Student: How does an antibody grip a site that mixes exposed hydrophobic side chains with charges and loop backbone? The target is an E3 ubiquitin-protein ligase RING1-like protein from Cinnamomum micranthum f. kanehirae.

Target sequence: MAATTSPESYAPSTCPVDLFFDLDLALTTEEKPASGNPSPDSYVSGMPWDLSAAGICTVCMEEFGAGRGAKRMPCCHVYHDTCISTWLVIDRSCPLCRLPITF

Starting Fv: VH: QVQLVQSGAEVKKPGASVKVSCKASGYSLTKDTIHWVRQAPGQGLEWMGRINVLVDTTKYAPRLQDRVTMTRDTSTSTVYMELSSLRSEDTAVYYCARQEIFADPGSYSFDYWGQGTTVTVSS VL: DVVMTQSPLSLPVTLGQPASISCKSSQSLVNSNGYSGLNWFQQRPGQSPRRLIYKISSRASGVPDRFSGSGSGTDFTLKISRVEAEDVGVYYCMQHSPSSSTFGQGTRLEIK

This is the structural model for those sequences.
């Protein structure tokens, strides 16, 4: 079941957990180091896709659509991959909930 | 302190173009969407479109989309609105207004407005 | 394409008396896609618009508490509990959505 994260601001505690998927990703990639990774593009490329995301990306205010899914933040808020990559160059937190992002 | 400062008044002839600037003062524009709204003499407010400065995307009102272009220059914290093929009915005061990119867009939309730029189109 | 209709378009009011302005939308403005309803603006003569109310009923910073907003769905109201001389101007409602922002025609408030 895909997590449907609307653009509404709500707590990340409702983020679905795919234990096998998340565990494989966590075990193979490890949490990114707290420092030394200078590239938001690299970080975002490692984020999981949410191909069933509905609503809008609040960075650009455009809908998620066919051929352009969403990247899911650790807080479960979703954004276009290029939108969140661009945001993370200037602000290392979730645009919606401000959860800090370390990479 | 947030301020939006617009370029000065313009007088144009029909068929020309006008380019109005809106400069952020007291902060960097990088996290903003800037809306453009115009007001013809004695008339109400008309939304023209918006530019998302962070990702450089635009949305224009359908009535104007063939004639309006919005651009940014992040190095000067400035956005521009250009309206081409001017007609007498384009005579108006042109305003820019800020929307900050945040979790609750409704709280920060149109919270700051520029002082307005009068554009007069006359032969 | 959302149409916003204000009434009345002209509102003469005696100082100290209440005023009420209606705004109706052609489509429901129930919160969707991160947009939270209806905004109200005041424009004094010769000035830029000033935001009064956002998200239907939240007052913007520096707006006196005599201004209040209410409504839901398609019907919205701006109220001024006691009109003061400084309240003269034109009042606009606005819906804000991902595709567009749309203003009502404006209501001219005057002291009679």
């Amino acid at each position: 079941m895909a997590a449907t994260t609307s653009p509404e601001s709500y707590a990340p505690s409702t983020c679905p957990v795919d234990l096998f998927f998340d565990l494989d990703l966590a075990l193979t990639t490890e949490e990114k180091p707290a420092s030394g990774n200078p590239s938001p593009d690299s970080y975002v490329s490692g984020m999981p896709w949410d191909l069933s995301a509905a609503g809008i990306c609040t960075v650009c205010m455009e809908e998620f659509g066919a051929g352009r899914g969403a990247k899911r933040m650790p807080c479960c808020h979703v954004y276009h991959d290029t939108c969140i990559s661009t945001w993370l160059v200037i602000d290392r937190s979730c645009p919606l909930c401000r959860l800090p992002i370390t990479f | 302190q947030v301020q939006l400062v617009q370029s000065g008044a313009e007088v144009k002839k029909p068929g020309a173009s006008v380019k109005v600037s809106c400069k952020a003062s007291g902060y960097s524009l990088t996290k903003d969407t800037i809306h453009w709204v115009r007001q013809a003499p004695g008339q109400g407010l008309e939304w023209m479109g918006r530019i998302n400065v962070l990702v450089d995307t635009t949305k224009y009102a359908p009535r104007l989309q063939d004639r309006v272009t919005m651009t940014r220059d992040t190095s000067t914290s400035t956005v521009y609105m250009e309206l081409s093929s001017l007609r007498s009915e384009d005579t108006a005061v042109y305003y820019c207004a800020r929307q900050e990119i945040f979790a609750d867009p409704g709280s920060y939309s149109f919270d700051y407005w520029g002082q307005g730029t009068t554009v007069t189109v006359s032969s | 394409d959302v149409v916003m209709t204000q009434s009345p378009l002209s509102l003469p009011v005696t100082l100290g008396q209440p005023a009420s302005i209606s705004c109706k939308s052609s489509q429901s403005l129930v919160n969707s896609n991160g947009y939270s309803g209806l905004n109200w603006f005041q424009q004094r003569p010769g000035q830029s618009p000033r935001r009064l109310i956002y998200k239907i009923s939240s007052r913007a910073s520096g707006v006196p508490d005599r201004f209040s907003g209410s409504g839901s769905g398609t019907d919205f109201t701006l109220k001024i509990s006691r009109v003061e001389a400084e309240d003269v101007g034109v009042y606009y409602c606005m819906q804000h959505s991902p595709s567009s922002s749309t203003f009502g025609q404006g209501t001219r408030l005057e002291i009679k």

Tutor: It has to cover nonpolar surface without stranding polar groups. All structures and binding effects here are inferred by computation, not observed. Numbering is sequential along each chain; binder residues carry VH or VL, and unlabelled residues are the target's. Each mutant is made from the parent, the best design so far.

Student: VH R50 hydrogen-bonds to the M61 backbone, and VH A103 rests against L96. What does VH R50Y+A103H do?

Tutor: Predicted binding is essentially unchanged, so the parent stays. The tyrosine only grazes C60 and M61, while the histidine hydrogen-bonds to R98 and, backbone to backbone, to P95. Gain and loss may cancel.

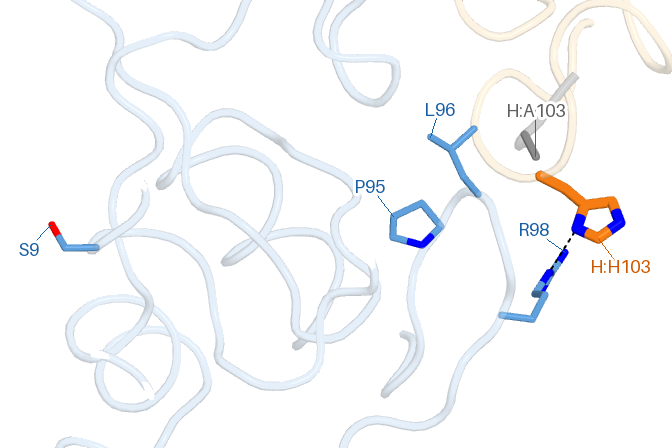
VH A103H, with the old side chain gray, the new one orange, and target S9, P95, L96 and R98 blue. Here and below, any dashes link polar atoms that lie close in one sampled model; only those that persist from model to model count as bonds in the text.

Student: And VL S58N, at a CDR-L2 position with no lasting target contact?

Tutor: It ranks level and is not kept. Asparagine makes no lasting contact either, which probably explains the tie.

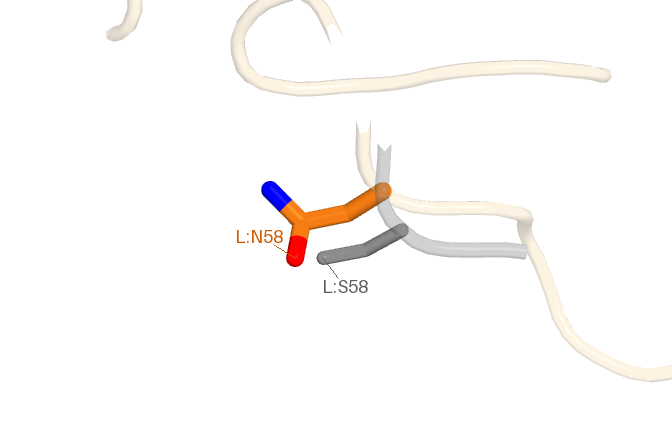
VL S58N, with no target residue near enough to draw.

Student: VH T30 brushes I90, and VH Q99 brushes M61. How does VH T30G+Q99V fare?

Tutor: The calculation has no preference, and the parent remains. Glycine stays near I90 and valine loses M61. Elsewhere, contacts form with G55 and M61 while VH V55 leaves C60, apparently an even trade.

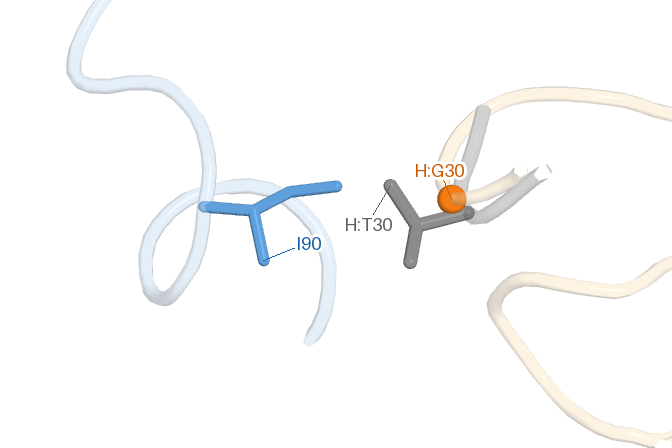
VH T30G beside target I90.

Student: What about VH R50Q+N52T+L54I? In CDR-H2, the arginine and asparagine bond to the M61 and V59 backbones, and the leucine covers helix residues T86, W87 and I90.

Tutor: It ranks about the same and is set aside. The pose shifts and both hydrogen bonds disappear, but isoleucine covers the same helix patch and VH T30 settles against I90. Those bonds seem dispensable here.

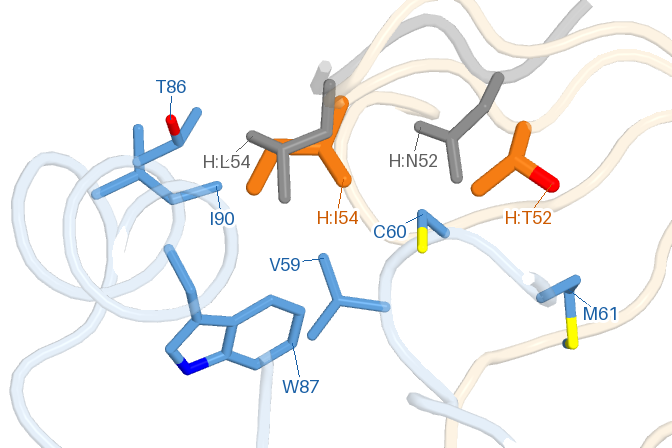
VH N52T+L54I with target V59, M61, T86, W87 and I90.

Student: VH T57 skims C60, and VH I101 lies against V59 and W87. What happens with VH T57D+I101L?

Tutor: It is predicted to diminish binding. Aspartate brings negative charge near E62, leucine makes only glancing contacts, and VH V55 loses T86. Repulsion, looser packing or both could be responsible.

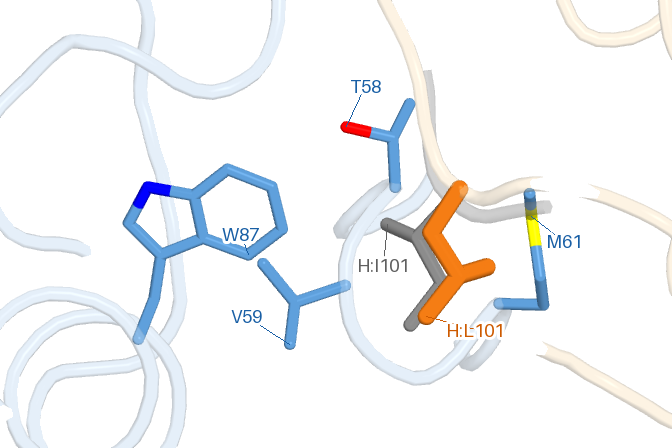
VH I101L among target T58, V59, M61 and W87.

Student: And VH L54Y + VL Y35L, replacing the leucine on the helix and a CDR-L1 tyrosine against M61?

Tutor: That pair is strongly disfavored by the calculation. No reliable bound arrangement emerges, so contacts cannot tell us which edit is responsible.

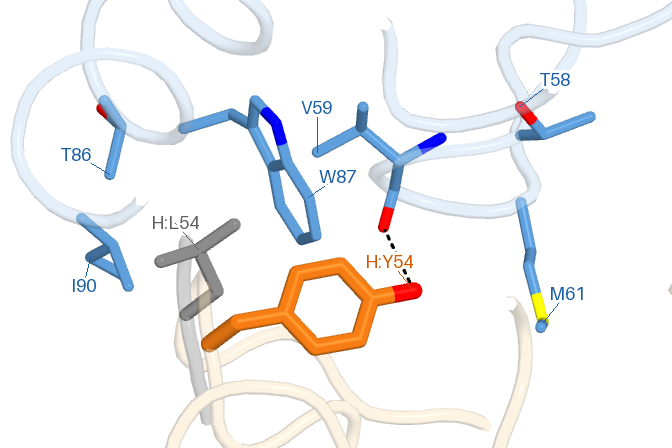
VH L54Y with target V59, T86, W87 and I90.

Student: VL P98, in CDR-L3, touches I56. What of VL P98I?

Tutor: Predicted binding is about unchanged, so proline stays. Isoleucine keeps I56 and also reaches M61 and E63, a reminder that more contact need not mean a higher rank.

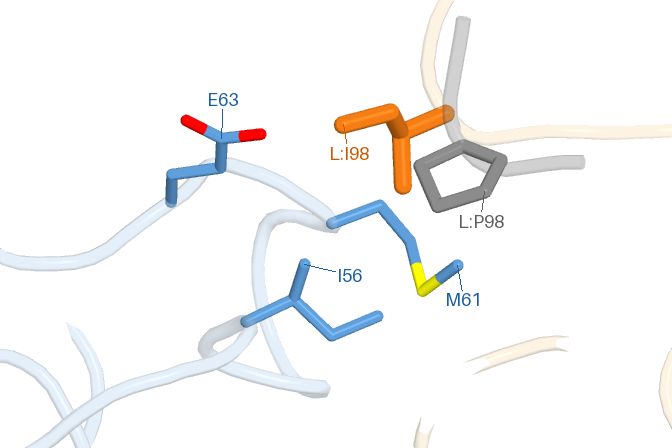
VL P98I with target I56, M61 and E63.

Student: VH V55 sits against C60, C83 and T86. What does VH V55L do?

Tutor: It is predicted to stabilize the complex and becomes the parent. Leucine keeps those partners and adds V59. Its extra carbon probably fills nonpolar space between the target's loop and helix.

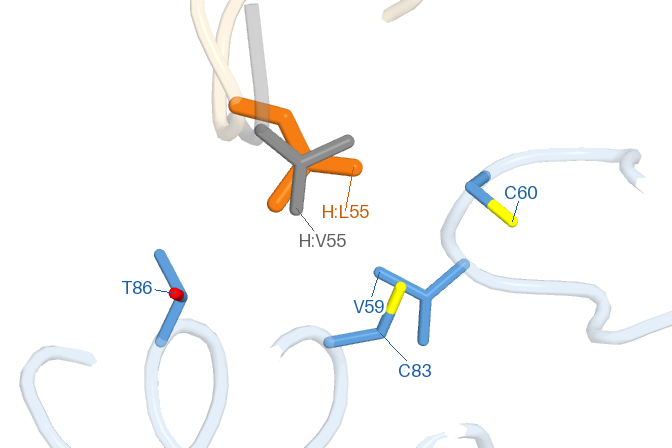
VH V55L with target V59, C60, C83 and T86.

Student: VH K31 lies along W87 and I90 and forms a salt bridge with D91. How does VH K31Y compare?

Tutor: It ranks lower. Tyrosine still meets W87 and I90 but loses D91, suggesting that lysine's charge contributes something a ring cannot replace.

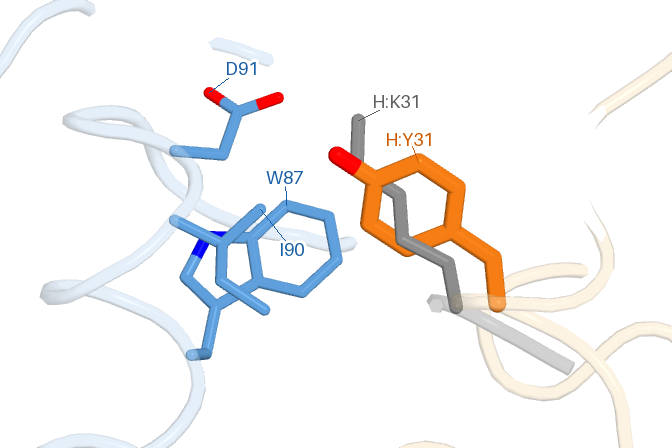
VH K31Y with target W87, I90 and D91.

Student: What about VH L54Y alone, where leucine covers T86, W87 and I90?

Tutor: Predicted binding is sharply reduced, and the binder cannot be placed with confidence. This edit alone could therefore account for the earlier pair's result. Perhaps a rigid, bulky ring cannot fit where leucine and isoleucine do.

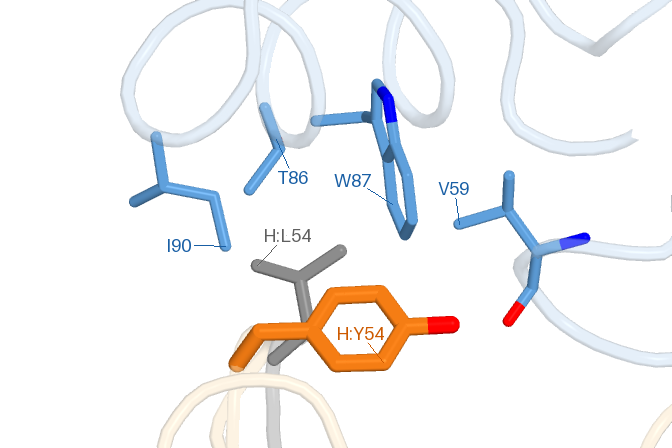
VH L54Y laid onto the parent's pose, with target V59, T86, W87 and I90.

Student: Take VH L54N+L55M + VL Y35T. The two leucines span the helix, V59 and C60, and the tyrosine now touches I56.

Tutor: That mutant ranks far lower, with no dependable pose to inspect. A small polar asparagine may suit the hydrophobic helix patch poorly, but no edit is isolated.

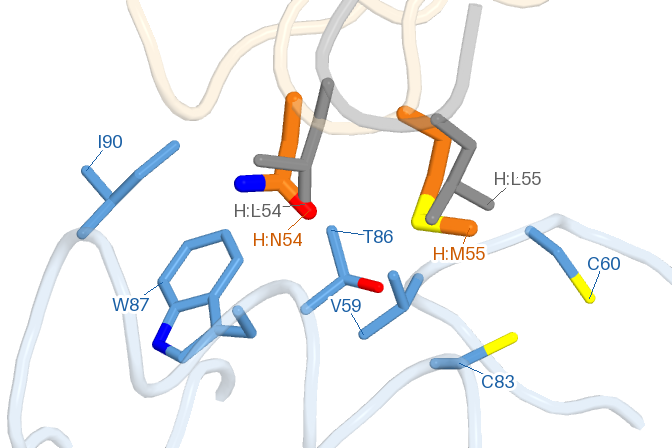
VH L54N+L55M with target V59, C60, C83, T86, W87 and I90.

Student: And VH L54M+K59R + VL Y35V? The leucine meets the helix, the lysine pairs with E62, and the tyrosine touches I56.

Tutor: It is predicted to boost binding, and all three edits enter the parent. Methionine keeps the helix contacts, arginine keeps the salt bridge, and valine has no stable partner. VH Q99 and VH I101 gain M61, the latter also T58, while VH L55 loses V59. Flexible methionine may help the interface settle, though the credit belongs to the set.

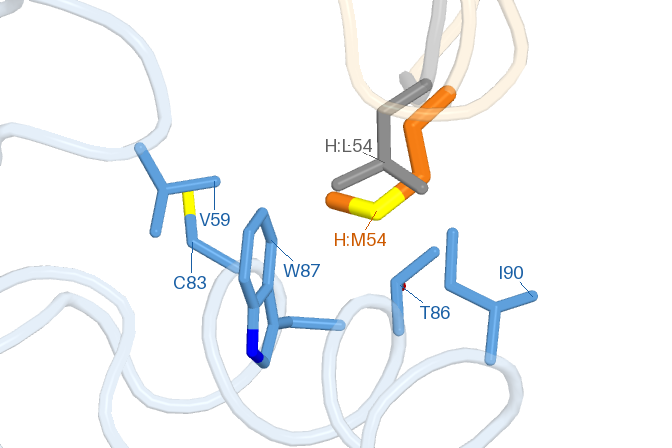
VH L54M with target V59, C83, T86, W87 and I90.

Student: In this parent, VH F102 in CDR-H3 only grazes L96, and VL V35 is unengaged. What does VH F102G + VL V35Y give?

Tutor: Predicted binding is improved, making this the parent. In a shifted pose, the glycine backbone hydrogen-bonds with T58, and the restored tyrosine bonds to Y10 while lying against Y10 and I56. VH I101 returns to V59 and W87, and VH L55 leaves C83. Glycine plausibly lets the backbones approach, but either edit could drive the gain.

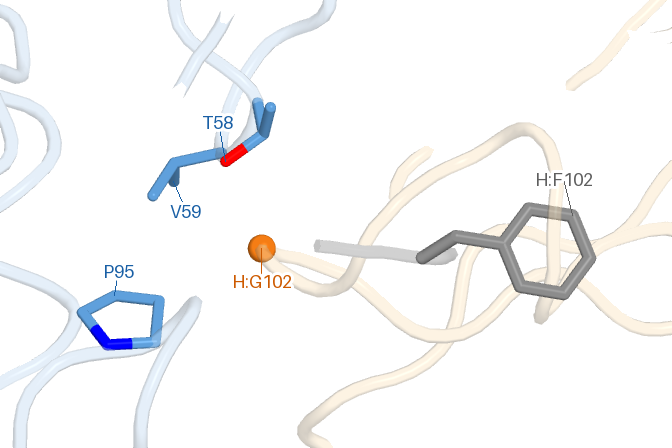
VH F102G, with the old binder laid onto the new pose, near target T58, V59 and P95.

Student: VH L55 now contacts C60 and T86, and VH P105 contacts Y10 and M61. How about VH L55Y+P105W?

Tutor: It is predicted to destabilize the complex greatly. Tyrosine bonds to the C83 backbone but loses C60, tryptophan meets I56, T58 and M61, and VL Y35 loses Y10 and I56. Two large rings may crowd the interface, though the contacts do not explain so large a drop.

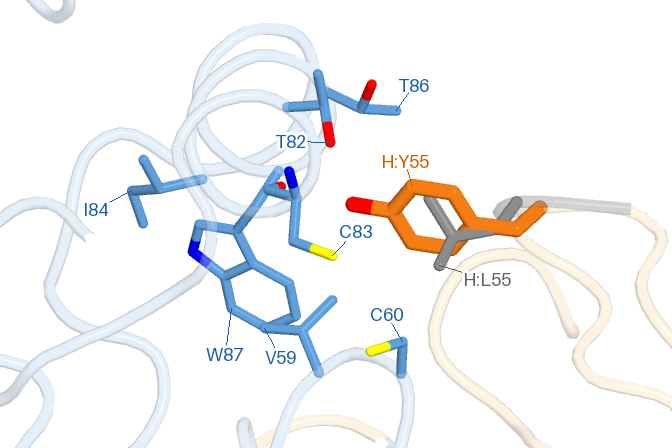
VH L55Y with target V59, C60, C83, T86 and W87.

Student: What of VH R50N+I101F + VL N33H? The arginine skims C60, M61 and E62, the isoleucine meets V59 and W87, and the asparagine touches G55.

Tutor: The calculation strongly disfavors it. The pose shifts, VH N50 is disengaged, phenylalanine meets W87 and P95, and histidine meets I56. VH G102 loses its bonds to T58, and VL Y35 its packing against Y10. The larger ring might displace CDR-H3, but the edits cannot be separated.

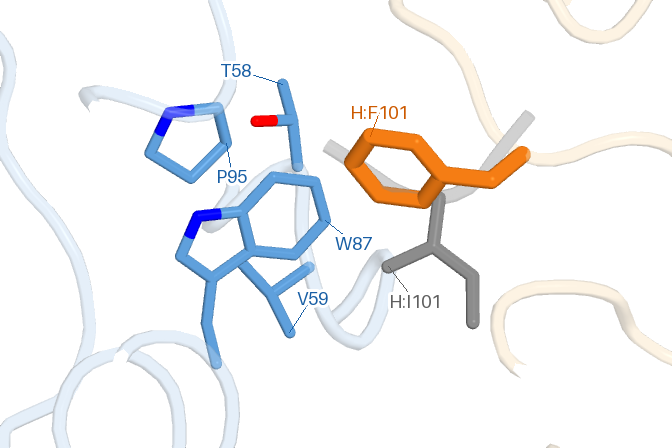
VH I101F with target T58, V59, W87 and P95.

Student: And VH P105I + VL S100G, where the proline touches Y10 and M61 and the serine has no regular partner?

Tutor: It ranks alongside the parent, which stays. Isoleucine meets I56 and M61, and glycine remains unengaged. VL Y35 loses its packing, perhaps offset by new contacts elsewhere with D91, M61 and I56.

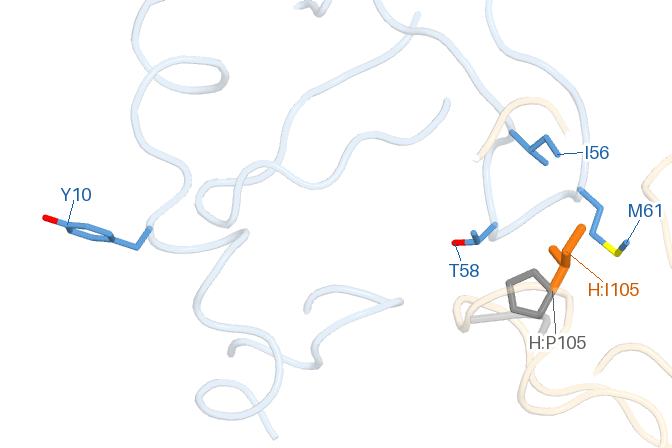
VH P105I with target Y10, I56, T58 and M61.

Student: Which design ranks highest overall?

Tutor: The one carrying VH L54M+V55L+K59R+F102G, with VL back at its starting sequence. It ranks far above the start, and its interface is confidently predicted.

Its sequence: VH: QVQLVQSGAEVKKPGASVKVSCKASGYSLTKDTIHWVRQAPGQGLEWMGRINVMLDTTRYAPRLQDRVTMTRDTSTSTVYMELSSLRSEDTAVYYCARQEIGADPGSYSFDYWGQGTTVTVSS VL: DVVMTQSPLSLPVTLGQPASISCKSSQSLVNSNGYSGLNWFQQRPGQSPRRLIYKISSRASGVPDRFSGSGSGTDFTLKISRVEAEDVGVYYCMQHSPSSSTFGQGTRLEIK

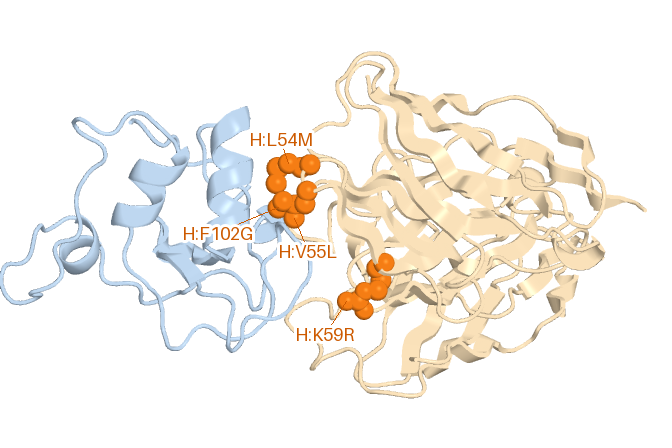
The whole final complex, with the target pale blue, the binder pale orange, and side chains that differ from the start as orange spheres.

Student: So what does this target want from a binder?

Tutor: The predictions favor a nonpolar, nonaromatic core: VH M54 against T86, W87 and I90, leucine over valine at VH 55 beside C60 and T86, and VH I101 against V59 and W87. Around it they favor positive charges, VH K31 for D91 and lysine or arginine at VH 59 for E62. VH G102 and VL Y35, favored as a pair, add hydrogen bonds to T58 and Y10.

They argue against tyrosine at VH 54 or VH 31. Less certainly, because these came with other edits, they disfavor asparagine at VH 54, aromatic rings at VH 55, 101 and 105, and an acidic side chain near E62.